# Design review: a minibinder against a bacterial VOC family protein

The target is a bacterial VOC family protein, possibly a single domain of it, and the starting design is an 86-residue helical minibinder.

Target sequence: MQVSKDSIDLGIIVTDEKAAVGFYRDTLGLEWEGELALPGGRMYRLKCGTTVIKLVKLERTPTAKPEPGGPMRGLGYRYFTISVPDIRGLVAQLEAKGVRPTVPVTEFRPGVTIAMVTDPEGNTIEFLQNT

Starting design: MRPKSEFREELIQLLFQLYFYLDSNPDADEQDREEAEMLIPQAEEALRRLSNDDNEDEEVDESDYRLFRRMIRFLRRNGYEDVVEQ

In silico complex, binder last:
Amino acid sequence: MQVSKDSIDLGIIVTDEKAAVGFYRDTLGLEWEGELALPGGRMYRLKCGTTVIKLVKLERTPTAKPEPGGPMRGLGYRYFTISVPDIRGLVAQLEAKGVRPTVPVTEFRPGVTIAMVTDPEGNTIEFLQNT
Amino acid sequence: MRPKSEFREELIQLLFQLYFYLDSNPDADEQDREEAEMLIPQAEEALRRLSNDDNEDEEVDESDYRLFRRMIRFLRRNGYEDVVEQ
Repeated sequence: MQVSKDSIDLGIIVTDEKAAVGFYRDTLGLEWEGELALPGGRMYRLKCGTTVIKLVKLERTPTAKPEPGGPMRGLGYRYFTISVPDIRGLVAQLEAKGVRPTVPVTEFRPGVTIAMVTDPEGNTIEFLQNT
Repeated sequence: MRPKSEFREELIQLLFQLYFYLDSNPDADEQDREEAEMLIPQAEEALRRLSNDDNEDEEVDESDYRLFRRMIRFLRRNGYEDVVEQ
């Protein structure tokens, strides 16, 4: 397999597209790429480096939800990681905007520092800094 | 015999599950929530000590093993499966 892009994109089905766009675009500060109509729904696109985060609102909202209680409580896609140059500064900015991390800034291994937040849909996002 | 760095990583994993327990269960039984709230600062203090100690050859403190086992028992009682075996 050959790829034409060095990153994958992520699809996230959302119940509240206003809250989801507000979080990824305004709270995290990701670059707005645009929105488009789909058969049976609408997609809102945010760039995170070369990755596109695709927030999808379906006309018929599914009722099935991921297993609650943290990413290790169920199988499937449970979290994703955004590598950042200044995790402590980022988390301080998020806290000032009212986002409390679920997992506070923690040096997991020497030179590897993480924190975790939860988006409006209950998805876990890990921030990671390598030093 | 387990290296201190391996024990530390396992303790961090249990601590993260306690954070997720409290975040996900605001209406849980008061005794269980209070136990998690008591365990968290103890685990955070143990991690500070283990992070500042570069001596992999020293045995992990017996009190840290007791804390670790108590955290595992709490998580299992509350339906949190872990990948760490005692």

The binder lays helix 1 across the target's strands and loops. At one end, binder R8 hydrogen-bonds to the backbone of target E107 and F108, and binder E9 forms a salt bridge with target R109. Binder I12, F16, Y19, F20 and D23 follow a largely nonpolar surface from target F108 to T102 and P71. Binder S24, G79 and Y80 meet the target loop carrying G69 and R73.

All structures and binding outcomes here are computed, and none has been measured. Each variant is compared with the incumbent, the best design so far.

## 1. Position 23

D to Y at position 23 is predicted to impair binding severely. The aspartate rests against target T102, whereas the variant has no reliable pose. An aromatic ring may be too bulky here.

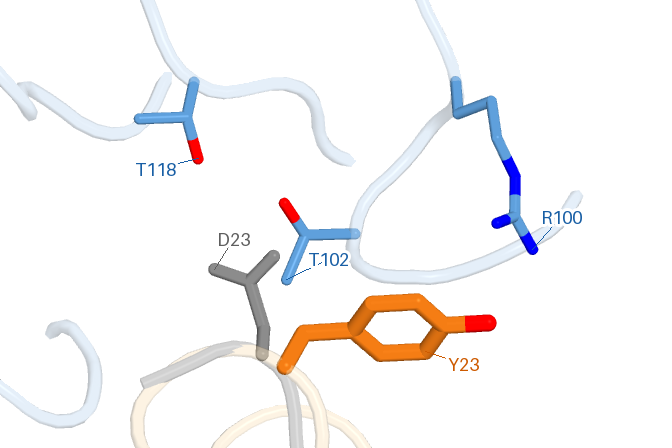
D to Y at 23, overlaid on the earlier pose near target R100, T102 and T118, with the old side chain gray, the new orange and the target blue. Throughout, dashed lines are the polar contacts of just the one model drawn; the text follows the consensus of the predictions, so the two can differ.

## 2. Position 20

With F to S at position 20, predicted affinity is far lower. The phenylalanine nestles among target G70, P71, T102, V103, M116 and T124. Serine yields no convincing complex, probably because it leaves this pocket empty.

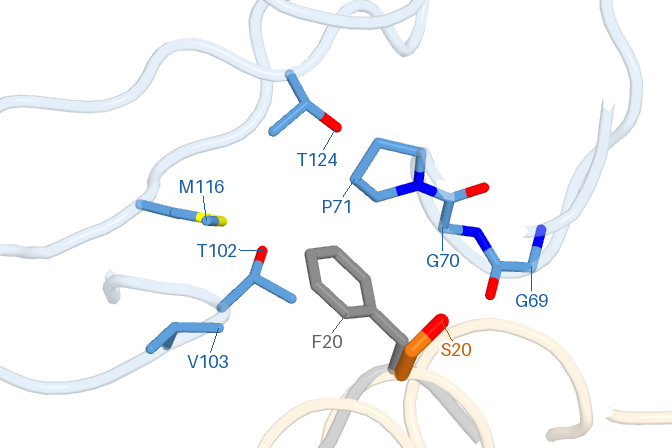
F to S at 20, overlaid on the earlier pose near target P71, V103 and M116.

## 3. Position 19

Y to E at position 19 is strongly disfavored by the calculation. Tyrosine covers target V103 and P104, a nonpolar patch that a carboxylate likely suits poorly. The variant cannot be placed with confidence.

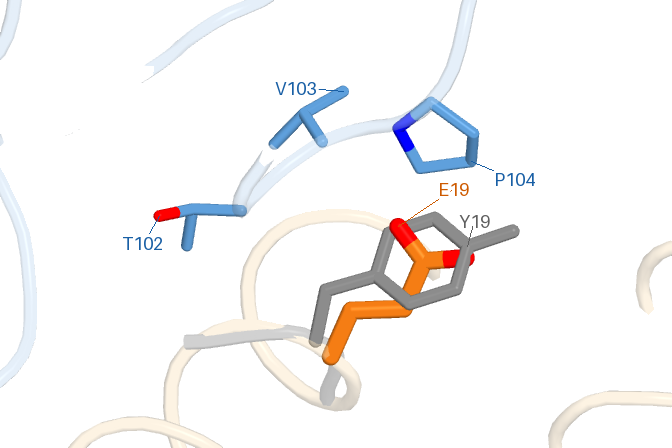
Y to E at 19, overlaid on the earlier pose near target V103 and P104.

## 4. Positions 9, 12, 19 and 23

Combining E to D at position 9, I to F at 12, Y to R at 19 and D to K at 23 is expected to hurt greatly. No dependable pose emerges. Losing the ring at 19 again is a plausible cause, but no substitution is isolated.

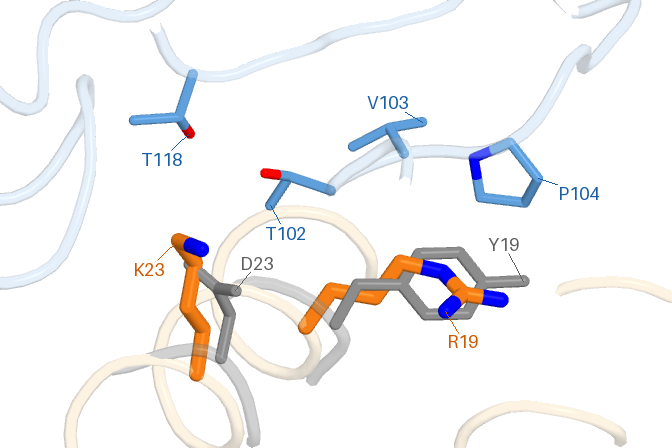
Y to R at 19 and D to K at 23, with target T102, V103, P104 and T118.

## 5. Position 78

N to D at position 78 leaves predicted affinity essentially unchanged. Either side chain only grazes target R73, so the charge finds no firm partner. Binder V83 gains contact with target M72, without evident benefit.

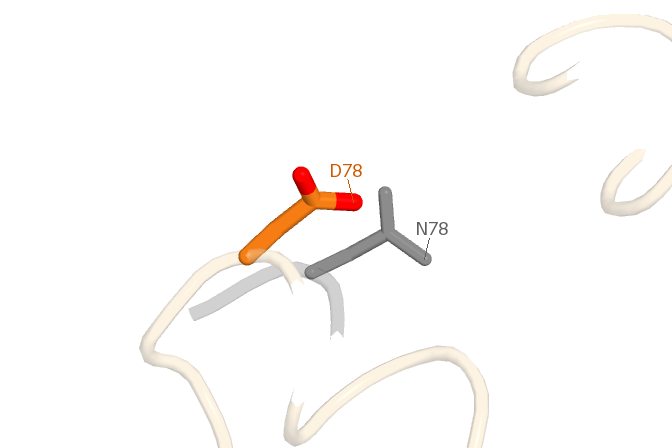
N to D at 78, with no target residue close enough to draw.

## 6. Position 23

D to K at position 23 is predicted to improve binding. Lysine keeps the contact with target T102 and extends to T118, suggesting that a long, flexible chain fits this edge. The variant becomes the incumbent.

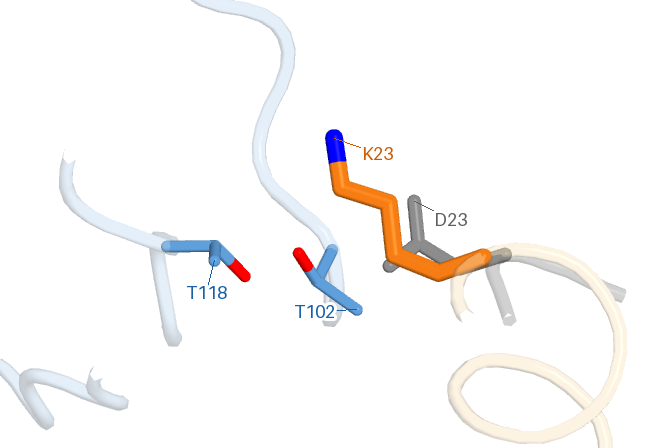
D to K at 23, with target T102 and T118.

## 7. Position 24

The calculation is indifferent to S to D at position 24. Aspartate retains the hydrogen bond to the target's G69 backbone but not the packing. Binder F20 gains contact with that glycine while binder Y80 loses its bond to it. Serine stays.

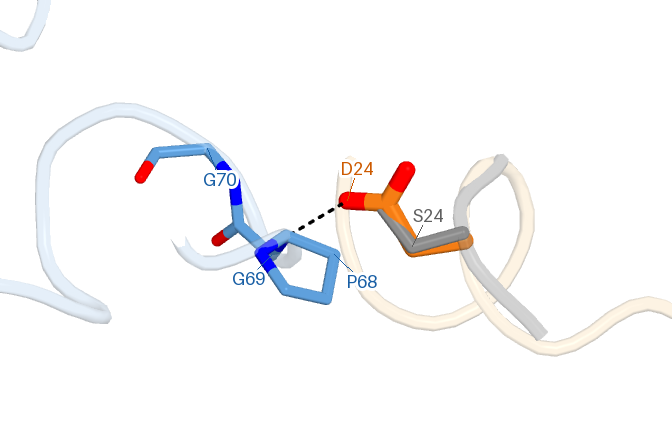
S to D at 24, with target P68, G69 and G70.

## 8. Position 16

F to V at position 16 is expected neither to help nor to hurt. Valine keeps target V103 but gives up T106, I114 and M116, while binder E9 gains target F108. The ring appears dispensable, though the incumbent retains it.

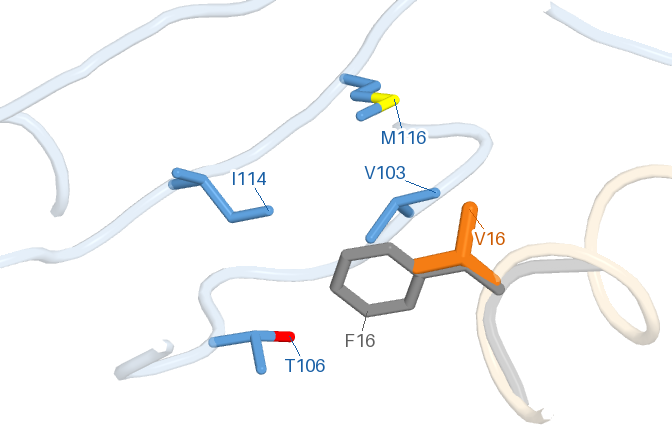
F to V at 16, with target V103, T106, I114 and M116.

## 9. Position 23

Predicted affinity holds steady with K to Q at position 23. Glutamine hydrogen-bonds to target T102 and T118, which lysine lies against. Reach may therefore matter more than positive charge. Lysine remains.

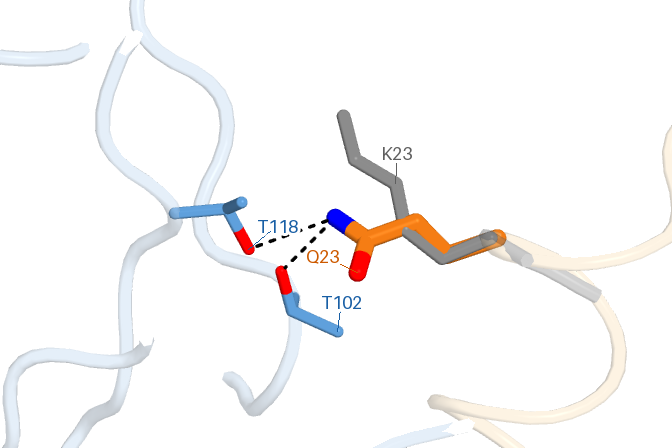
K to Q at 23, with target T102 and T118.

## 10. Positions 16, 20, 24 and 79

Together, F to L at position 16, F to W at 20, S to N at 24 and G to H at 79 are strongly disfavored by the calculation. Tryptophan occupies the same pocket, and leucine touches target V103 and F108. However, binder positions 24, 79 and 80 lose their hydrogen bonds to target G69 and R73. A loosened hold on that loop may explain the result.

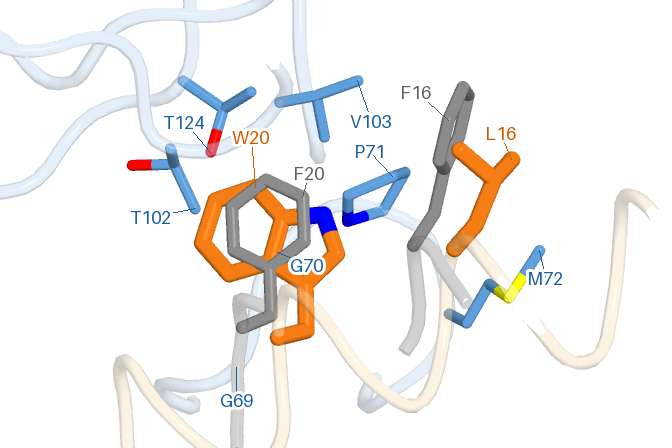
F to W at 20 and F to L at 16, with target P71, M72 and V103.

## 11. Positions 16, 19, 20 and 80

Predicted affinity falls steeply with F to Y at position 16, Y to F at 19, F to N at 20 and Y to F at 80. No trustworthy pose remains. The polar residue at 20 recalls variant 2, though removing binder Y80's hydroxyl could also contribute.

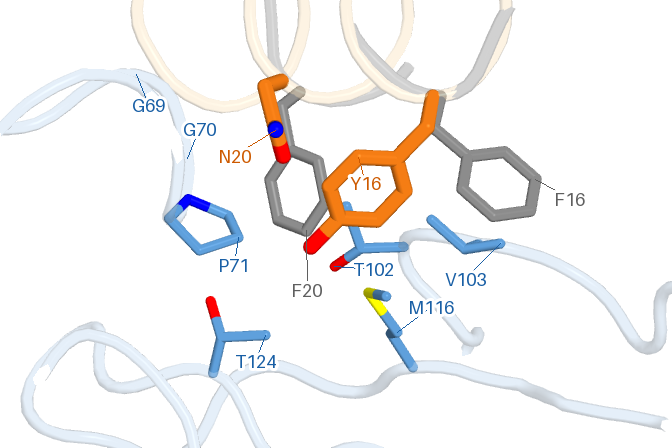
F to N at 20 and F to Y at 16, overlaid on the earlier pose near target P71, V103 and M116.

## 12. Position 78

N to W at position 78 has no clear effect on predicted binding. Tryptophan trades a glancing contact with target R73 for packing against G69, and binder F16 regains target F108. This peripheral position seems tolerant, and asparagine stays.

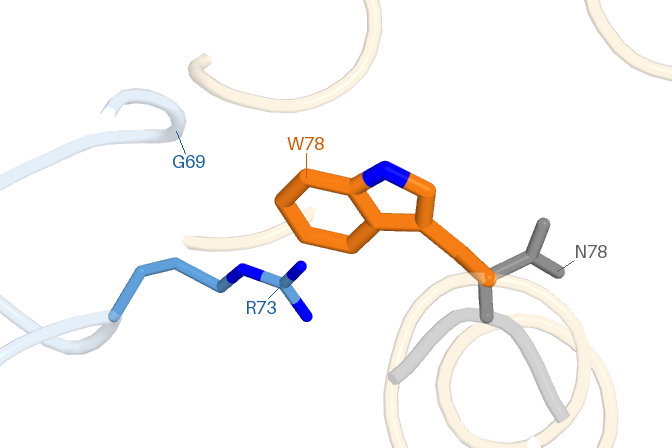
N to W at 78, with target G69 and R73.

## 13. Position 25

N to F at position 25 is expected to help. The asparagine in this binder loop has no lasting target contact, whereas the ring lies against target P68, G69 and R73, probably burying additional surface. The incumbent now carries K23 and F25.

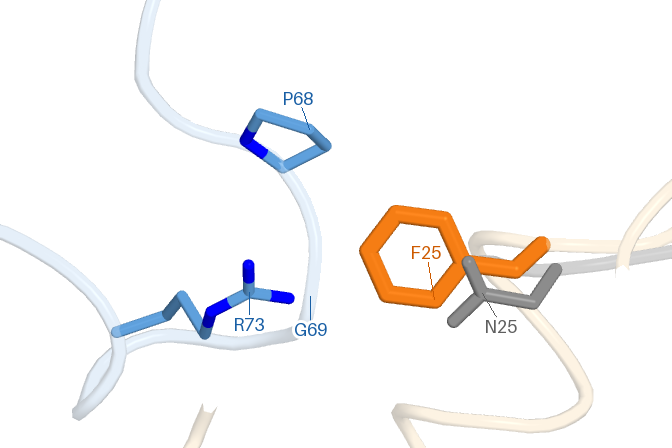
N to F at 25, with target P68, G69 and R73.

## 14. Position 72

For I to V at position 72, predicted affinity is about the same. Neither helix 3 side chain consistently touches the target, and isoleucine is kept.

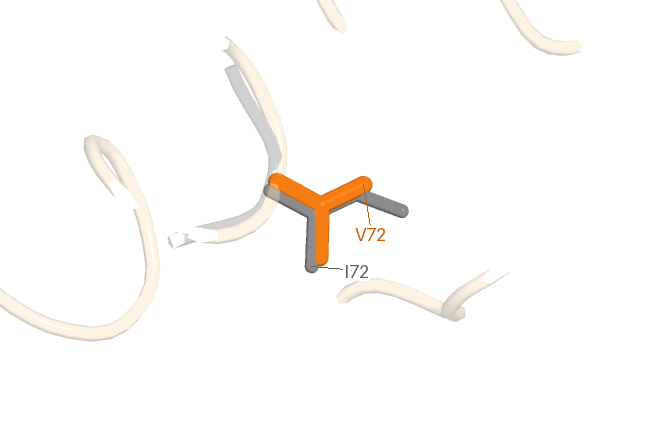
I to V at 72, with no target residue near enough to show.

## 15. Position 9

E to D at position 9 is neutral in the calculation. The shorter acid loses its packing against target F108 and R109 but preserves the salt bridge, suggesting that the packing adds little. Glutamate stays.

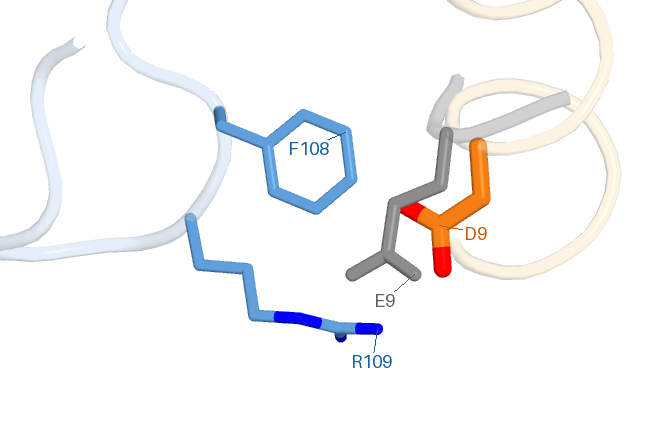
E to D at 9, with target F108 and R109.

## 16. Position 8

R to W at position 8 is predicted to impair binding. Tryptophan leans on target F108 but loses arginine's hydrogen bonds to the E107 and F108 backbone, and binder E9 packs less against target R109. This strand edge seems to prefer a flexible hydrogen-bond donor.

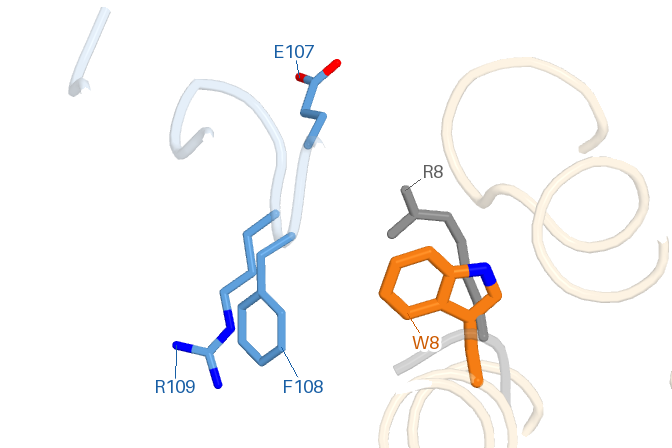
R to W at 8, with target E107, F108 and R109.

## 17. Positions 13, 16, 44 and 51

The combination of Q to M at position 13, F to V at 16, E to R at 44 and S to V at 51 is favored by the calculation. Methionine reaches target M72, and V16 touches target V103 and M116.

Helix 2 now joins the interface: binder R44 hydrogen-bonds to target T106 and the V105 backbone, binder V51 covers target E107 through P110, and binder L47 meets target F108. Binder I12 gains target I114, while binder R8 loses its bond to target E107. The broader footprint probably helps, but no single substitution can be credited. All four enter the incumbent.

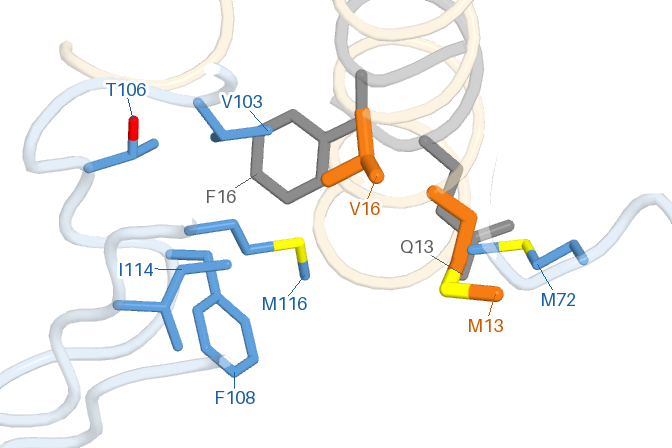
F to V at 16 and Q to M at 13, with target M72, V103, F108 and M116.

## 18. Positions 12, 19, 23 and 25

Predicted affinity is much lower with I to V at position 12, Y to F at 19, K to R at 23 and F to L at 25. Binder F19 and L25 preserve their predecessors' contacts, but V12 loses target T106 and I114. Binder R23 bonds to the backbone of target R100, bringing like charges together, and binder S24 and R44 lose hydrogen bonds. Thinner packing and repulsion may both contribute.

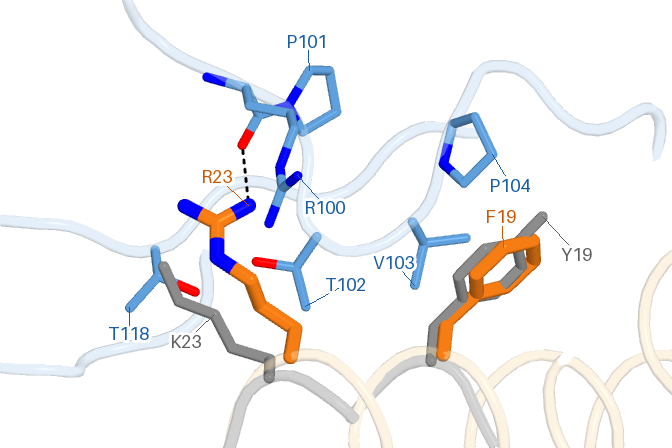
K to R at 23 and Y to F at 19, with target R100, T102, V103 and P104.

## 19. Positions 16, 23, 44 and 47

V to P at position 16, K to Y at 23, R to K at 44 and L to F at 47 are together expected to hurt substantially. Binder Y23 reaches target T118 and binder F47 adds target E107, but K44 loses arginine's hydrogen bonds. Proline shifts from target V103 and M116 to F108, and binder I12 loses target T106 and I114. Proline may distort helix 1, although tyrosine at 23 is also suspect after variant 1.

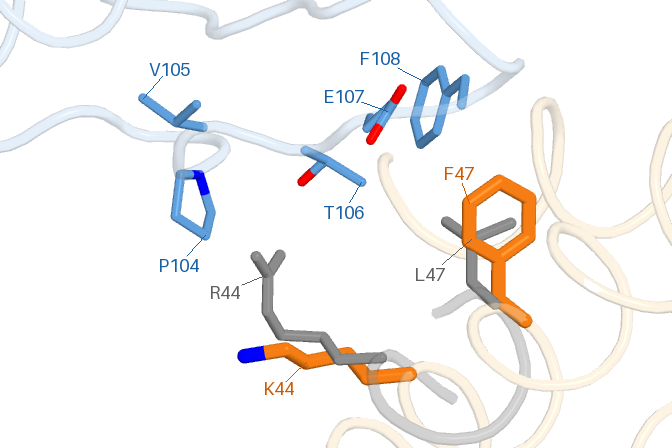
L to F at 47 and R to K at 44, with target V105, T106, E107 and F108.

## What the target wants

The best design is variant 17, with a confidently modelled interface and far higher predicted affinity than the start. It carries binder substitutions M13, V16, K23, F25, R44 and V51.

Final design: MRPKSEFREELIMLLVQLYFYLKSFPDADEQDREEAEMLIPQAREALRRLVNDDNEDEEVDESDYRLFRRMIRFLRRNGYEDVVEQ

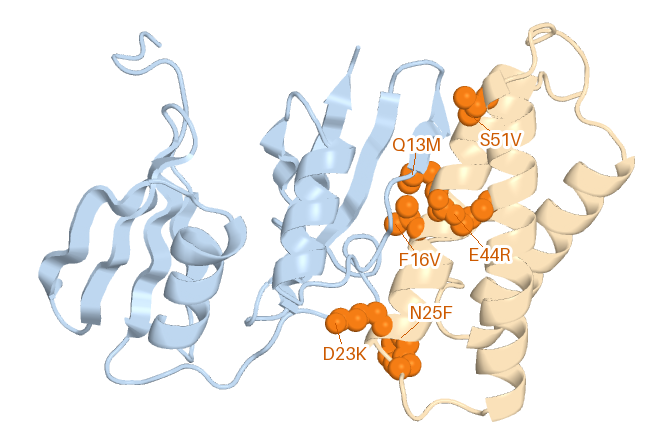
The final complex, with the target pale blue, the binder pale orange and side chains that differ from the start as orange spheres.

The predictions favor aromatic residues at binder positions 20, in the pocket by target P71 and M116; 19, over target V103 and P104; and 25, against target P68 and G69. Position 23 suits lysine or glutamine, while 16 accepts a hydrophobic residue as small as valine. Around this core, they favor keeping binder R8 at the strand edge, an acid at 9 facing target R109, and the hydrogen bonds from binder S24, G79 and Y80. Binder M13, R44 and V51 extend the interface, but are supported only as a group.

The calculations argue against serine at binder position 20, glutamate at 19, tyrosine at 23 and tryptophan at 8. Proline at 16, arginine at 23 and a smaller residue at 12 warrant caution, though each appears only alongside other substitutions.